The target is a bacterial antibiotic biosynthesis monooxygenase.

Target sequence: MTAIKDIAKYIRKNPDTEEARIMQSLCESLEQGRAFDLGSIYNMKDKAYNLSIAFIDEWRFDRHVKSRRLGKYLAEKPEDNAAS

Starting minibinder: SNEEEKKELEELKKNLPNETAEKLYNYLKFIRDFRIQLEEFLDKRVEKMEKEGESKEDVEKAKKKYQAIIDRFKEDFKEIAERIKELIEEHKQ

This is the structural model for those sequences.
Amino acid sequence: MTAIKDIAKYIRKNPDTEEARIMQSLCESLEQGRAFDLGSIYNMKDKAYNLSIAFIDEWRFDRHVKSRRLGKYLAEKPEDNAAS
Amino acid sequence: SNEEEKKELEELKKNLPNETAEKLYNYLKFIRDFRIQLEEFLDKRVEKMEKEGESKEDVEKAKKKYQAIIDRFKEDFKEIAERIKELIEEHKQ
Repeated sequence: MTAIKDIAKYIRKNPDTEEARIMQSLCESLEQGRAFDLGSIYNMKDKAYNLSIAFIDEWRFDRHVKSRRLGKYLAEKPEDNAAS
Repeated sequence: SNEEEKKELEELKKNLPNETAEKLYNYLKFIRDFRIQLEEFLDKRVEKMEKEGESKEDVEKAKKKYQAIIDRFKEDFKEIAERIKELIEEHKQ
């Protein structure tokens, strides 16, 4: 959970950098199930690289599949929203 | 591999509406492709550490960490396969 918050904070603090764009794309690809080229993070500076790997490691497809994603695909109805 | 992917999609279409089958197929393909790419990427990262003279301790630590990540992704895929089977049973008609 902390890796997800840390990568989001890094992206927000560095909004016009190529690293932040790549990290944003990584987060979106995992959320949406869209292809992502991991080669793009290979030469990042260590901090951005380590945050990206920690985010990948913290991401759990089965948790999102069980609670939200597959249900959405099959029902095409949004789940009840908690207040944001 | 292209023929196998097409066969997987067609199998899903036998039990689900076309749009739903395509969404699930694309998601399964994404997970499989991402894990395969991640394994290759992490292997290359270990090779880079070795070329740059990282200690044997650091290389071994990285290898263990990376293998744990891959093992977790493999577990995720198994869980998704079981969940899809359950959802197909719910949609059979």

Every structure and binding effect described here is computed; none has been measured.

Q: How would you categorise the binder swaps Phe34→Met/Glu79→Asp: affinity-enhancing, affinity-reducing or affinity-neutral?

A: Strongly affinity-reducing, by prediction. Binder Phe34 rests against target Leu30, Leu38 and Ile56, whereas methionine keeps only Leu38. The shorter Asp79 loses the salt bridge to target Lys66. Either loss could matter, and the starting design remains the incumbent, the best so far.

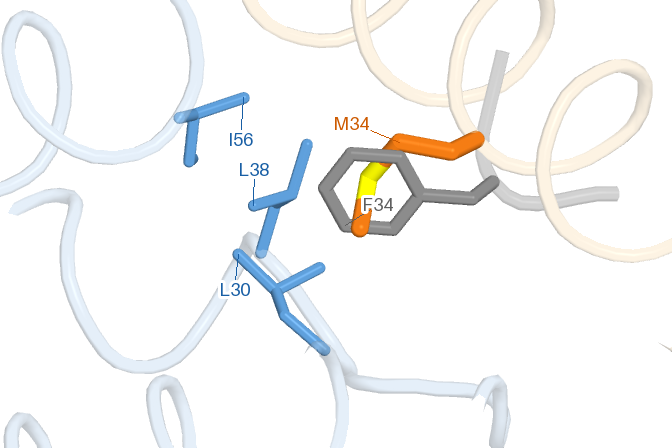
Phe34→Met beside target Leu30, Leu38 and Ile56, with the old side chain gray, the new one orange and target residues blue. Each close-up shows one of several predicted models, with close polar atoms joined by dashes; the description keeps to bonds found in a majority of the models.

Q: Where does Glu19→Ser/Lys23→Met/Arg83→Met stand relative to the incumbent?

A: About level in predicted binding, so the swaps are dropped. Binder position 19 has no lasting contact either way. Position 23 gives up target Tyr73 and only grazes Leu70, while position 83 trades target Leu70 for Ser67 and Arg68.

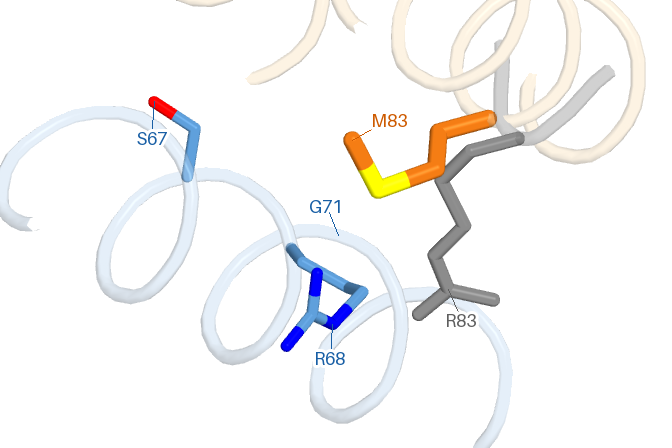
Arg83→Met near target Ser67, Arg68 and Gly71, with the old binder laid onto the new pose.

Q: Is Glu5→Arg/Tyr27→Met/Gln37→Asp worth making?

A: Not for binding; little change is expected, and the incumbent stays. Binder position 5 stays out of the interface, and position 27 moves from target Arg69 to Tyr73. Asp37 loses the hydrogen bonds that glutamine makes to the backbone of target Phe36 and Leu38, which suggests they add little overall.

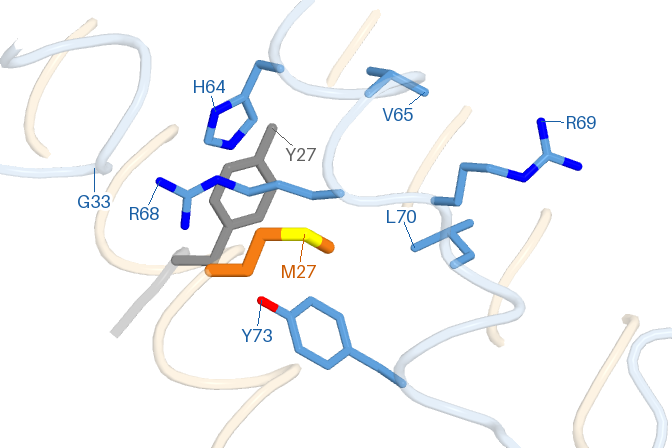
Tyr27→Met with target residues including Arg69, Leu70 and Tyr73.

Q: What does Phe30→Tyr/Phe73→His do to affinity?

A: It is predicted to raise it, and this variant becomes the incumbent. Binder Tyr30 keeps the ring's contacts with target Leu30, Gly33 and Arg34 and adds hydrogen bonds to the backbone of Ser29 and Arg34. Where binder Phe73 simply leans on target Ile56, histidine bonds to that residue's backbone and meets Phe61. Binder Tyr27 also gains target Phe61 and a bond to the Leu30 backbone.

Both swaps offer a ring with a polar group, which plausibly suits a greasy surface edged by accessible backbone. This step cannot divide the credit between them.

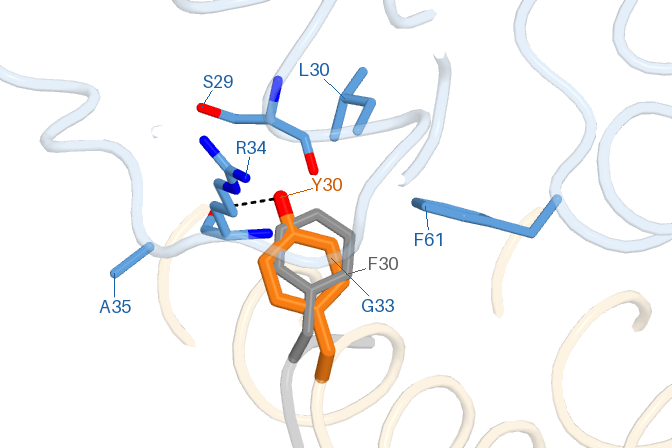
Phe30→Tyr among target Ser29, Leu30, Gly33, Arg34, Ala35 and Phe61.

Q: Is Tyr30→Ala/Phe41→Val/Tyr66→His affinity-enhancing, affinity-reducing or affinity-neutral?

A: Affinity-reducing in the model, so it is set aside. Binder Ala30 holds none of the tyrosine's contacts, and Val41 keeps target Leu38 and Tyr42 but loses Ile41 and Tyr49. Binder His66 gains a hydrogen bond to target Tyr49, and the binder shifts its seat. The new bond apparently cannot repay the removal of two rings.

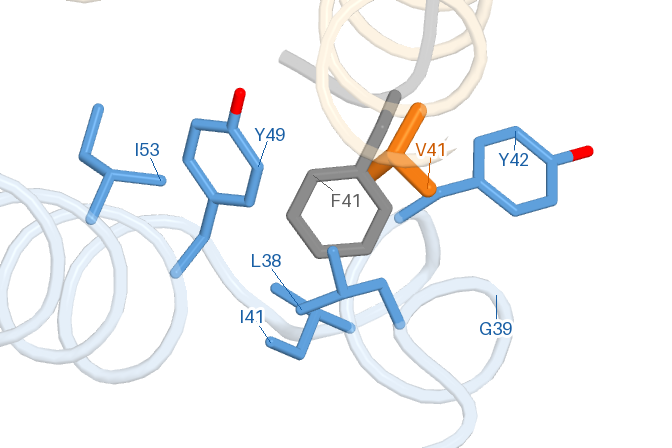
Phe41→Val with target residues including Leu38, Ile41, Tyr42 and Tyr49.

Q: Where would you place Ile31→Thr/Lys48→Ala/Arg72→Ala against the incumbent?

A: Behind it in predicted binding. Binder position 31 still meets target Phe61, though with a more polar side chain. Ala48 scarcely reaches target Tyr42, where the lysine rests, and Ala72 cannot keep the salt bridge to target Asp57. Any of these could contribute, and none is kept.

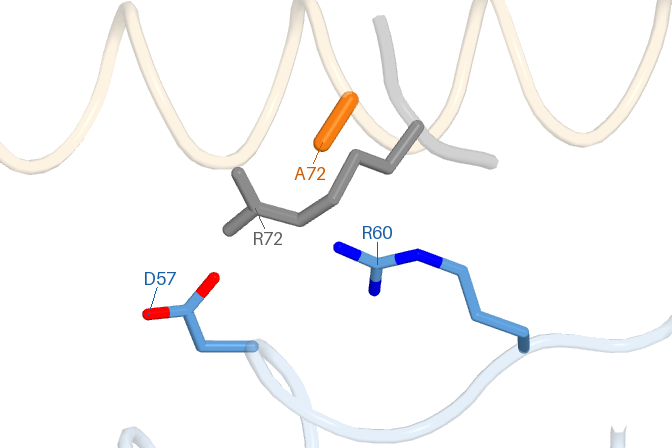
Arg72→Ala beside target Asp57 and Arg60.

Q: Suppose we consider Phe34→Asn/His73→Phe/Glu75→Lys. Worth it?

A: Probably not; binding is predicted to fall sharply. The variant cannot be placed reliably on the target, so we can reason only from the incumbent. Binder Asn34 would bring a small polar group to a hydrophobic patch, Phe73 lacks histidine's hydrogen-bonding nitrogens, and Lys75 would put positive charge near target Arg60.

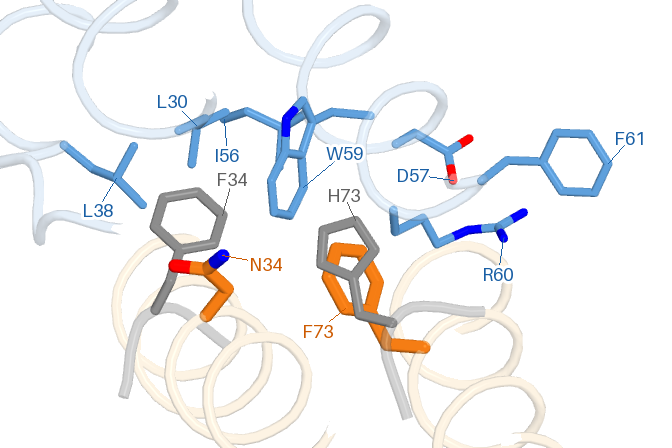
Phe34→Asn/His73→Phe with target residues including Leu30, Leu38, Ile56 and Phe61.

Q: What does Arg83→Ala alone do to affinity?

A: Nothing meaningful; predicted affinity holds steady, and the incumbent stays. In this background neither side chain at binder position 83 keeps a stable contact with the target, so there seems little to lose.

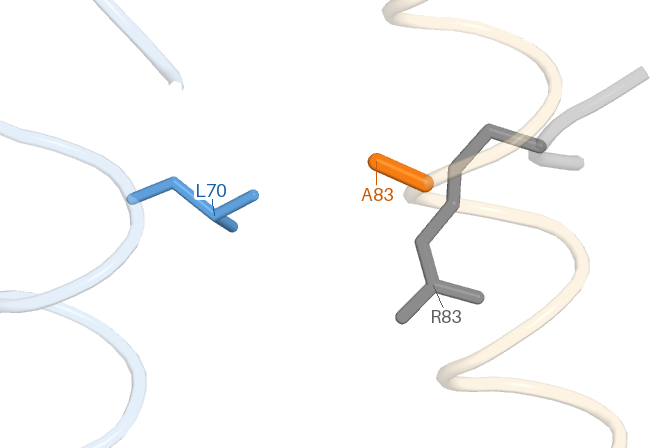
Arg83→Ala shown with target Leu70.

Q: Which category fits Leu42→Tyr: enhancing, reducing or neutral?

A: Affinity-reducing, as computed. Both residues at binder position 42 merely brush target Ile53, so local contacts do not explain the result. Elsewhere, binder His73 loses its bond to the target Ile56 backbone, while binder Phe41 and Arg72 gain contacts. The bulkier ring may nudge the helices, and it is not kept.

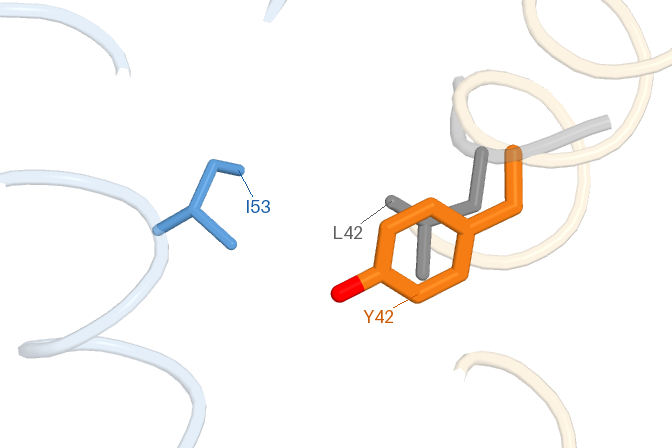
Leu42→Tyr beside target Ile53.

Q: Does Phe41→Trp/Leu42→Ile stand ahead of the incumbent, behind it or level with it?

A: Behind it in modelled binding. Binder Trp41 keeps target Leu38 and Tyr42 and picks up Gly39, but loses Ile41 and Tyr49. Binder Ile42 no longer brushes the target, and Tyr27 and His73 lose their bonds to the backbone of target Leu30 and Ile56. A larger side chain need not fit better, although either swap could be responsible.

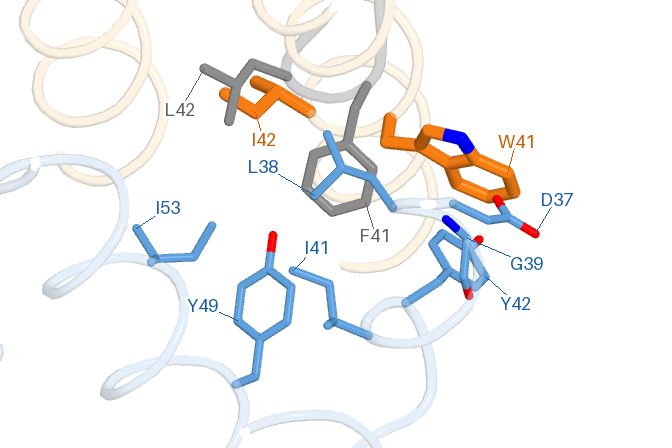
Phe41→Trp/Leu42→Ile with target residues including Leu38, Gly39, Tyr42, Tyr49 and Ile53.

Q: Would Gln37→Arg/Lys48→Glu/Asp76→Trp be worthwhile?

A: Probably not; a large drop in binding is predicted, and no dependable bound arrangement emerges. In the incumbent, binder Asp76 forms a salt bridge with target Arg60 and bonds to the Phe61 backbone. Tryptophan removes that charge and adds bulk. The other swaps alter charge beside target Leu38 and Tyr42, so the blame cannot be assigned.

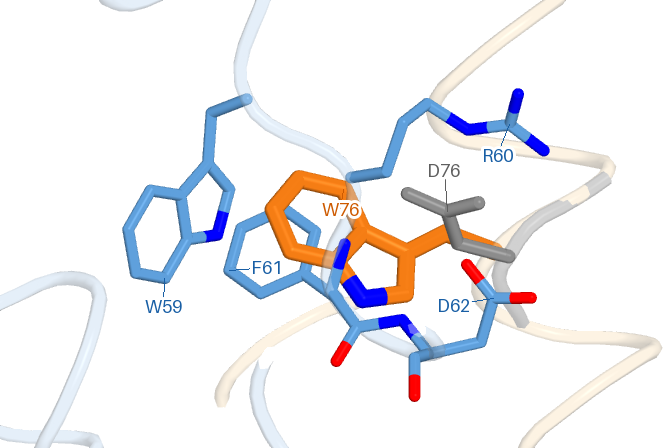
Asp76→Trp near target Trp59, Arg60, Phe61 and Asp62, with the variant laid onto the earlier design's pose.

Q: What does Phe34→Leu do to affinity?

A: It lowers predicted affinity greatly, leaving no trustworthy placement on the target. This step isolates binder position 34. Leucine is hydrophobic too, so the likely requirement is a broad, flat ring spanning target Leu30, Leu38 and Ile56. That reading also fits the methionine and asparagine variants.

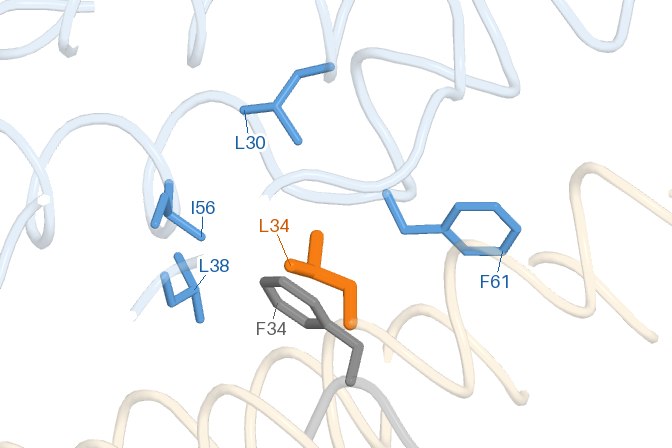
Phe34→Leu among target Leu30, Leu38, Ile56 and Phe61.

Q: How would you class Tyr30→Thr: enhancing, reducing or neutral?

A: Affinity-reducing, by prediction. Binder Thr30 still touches target Gly33 and Arg34 and bonds to the Gly33 backbone, but loses Leu30 and the tyrosine's backbone bonds. The salt bridge from binder Asp76 to target Arg60 also goes. A hydroxyl seems insufficient without the ring's reach and surface, so tyrosine stays.

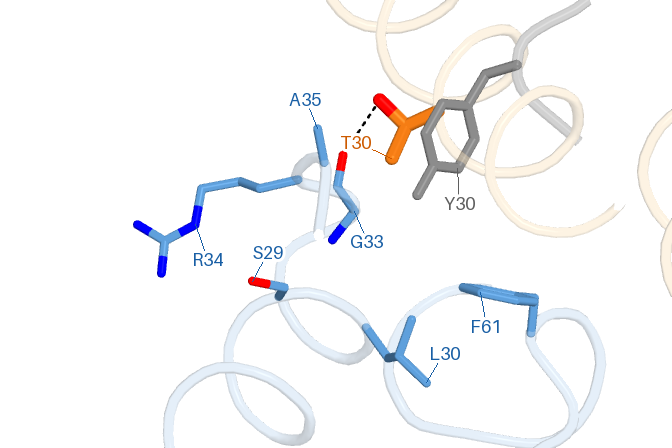
Tyr30→Thr among target Ser29, Leu30, Gly33, Arg34, Ala35 and Phe61.

Q: Where does Ile31→Ala/Phe41→Leu/Arg83→Ala stand relative to the incumbent?

A: Ahead in predicted binding, and all three swaps carry forward. Binder Ala31 still meets target Phe61, and Leu41 keeps target Tyr42 and Tyr49 while releasing Leu38 and Ile41. Binder Tyr30 gains hydrogen bonds to target Ser29 and the Leu30 backbone, plus contact with Ala35. Binder Tyr27, meanwhile, lets go of target Leu30, Gly33 and Phe61.

Since Arg83→Ala is neutral alone, the gain probably involves position 31, position 41 or both. Smaller side chains may let the helix settle differently.

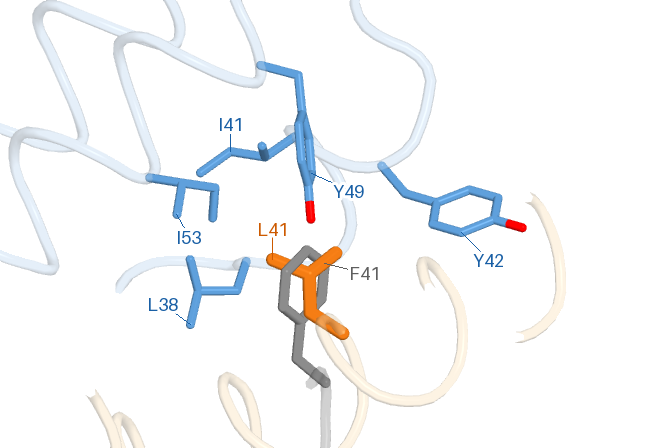
Phe41→Leu beside target Leu38, Ile41, Tyr42, Tyr49 and Ile53.

Q: How about Gln37→Gly? Worth it?

A: Probably, yes. A gain in binding is predicted, making this the new incumbent. Binder Gly37 forfeits the bonds to the backbone of target Phe36 and Leu38 and only skims the latter, so local contacts do not explain the gain. Binder Tyr27, however, recovers target Gly33 and the Leu30 backbone bond, and adds a hydrogen bond to Trp59. Removing the side chain may allow a better overall seat, even though binder Tyr30 and Leu41 lose target Ala35 and Tyr49, respectively.

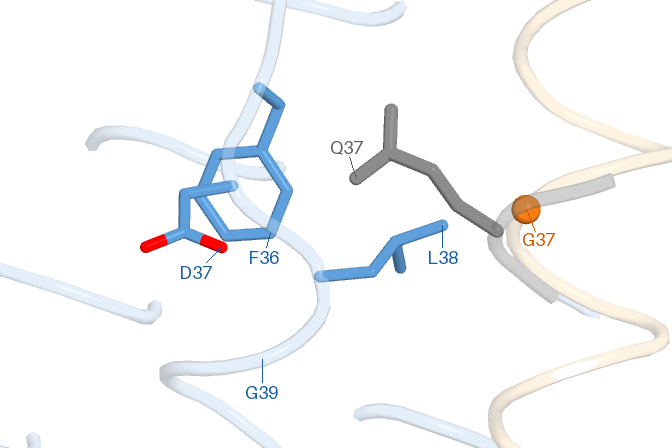
Gln37→Gly beside target Phe36, Asp37, Leu38 and Gly39.

Q: What does Tyr27→Lys do to affinity?

A: It lowers it steeply in the model, and the swap is dropped. Binder Tyr27 lies against target Gly33 and Phe61 and bonds to Trp59 and the Leu30 backbone, whereas lysine only glances off target Val65 and Tyr73. The binder shifts, and its His73 loses hold of target Ile56. The earlier Met27 variant is level with its parent, but there Tyr27 has none of these contacts, so its importance probably depends on the surrounding design.

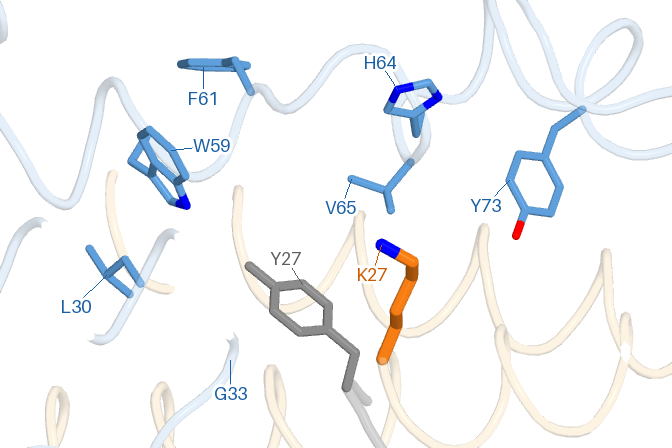
Tyr27→Lys with target residues including Leu30, Gly33, Trp59, Phe61, Val65 and Tyr73.

The best design overall carries Phe30→Tyr/Ile31→Ala/Gln37→Gly/Phe41→Leu/Phe73→His/Arg83→Ala. It is predicted to bind far better than the start, with a confidently modelled interface.

Final sequence: SNEEEKKELEELKKNLPNETAEKLYNYLKYARDFRIGLEELLDKRVEKMEKEGESKEDVEKAKKKYQAIIDRHKEDFKEIAEAIKELIEEHKQ

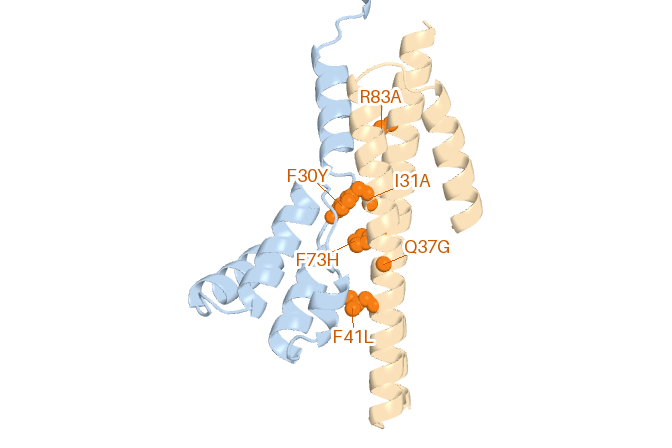
The whole final complex, with the target pale blue, the binder pale orange and side chains that differ from the start as orange spheres.

What, then, does this target want? On the binder's second helix, the predictions favor Phe34 against the hydrophobic patch of target Leu26, Leu30, Leu38, Ile56 and Phe61. Beside it they favor tyrosines at 27 and 30, which combine ring packing with hydrogen bonds to the target backbone. Glycine is preferred to glutamine at binder position 37, while Ala31 and Leu41 are supported only in combination.

On the third helix, the favored design uses His73 to bond to the backbone of target Ile56 and Trp59, with binder Arg72 and Asp76 pairing with target Asp57 and Arg60, respectively. None of these three is tested alone.

The predictions argue against replacing the rings at binder positions 27, 30 and 34 with the non-aromatic residues tried once this interface has formed, and against tyrosine at 42. Less certainly, they disfavor valine or tryptophan at 41 and removing the charges at 72 and 76.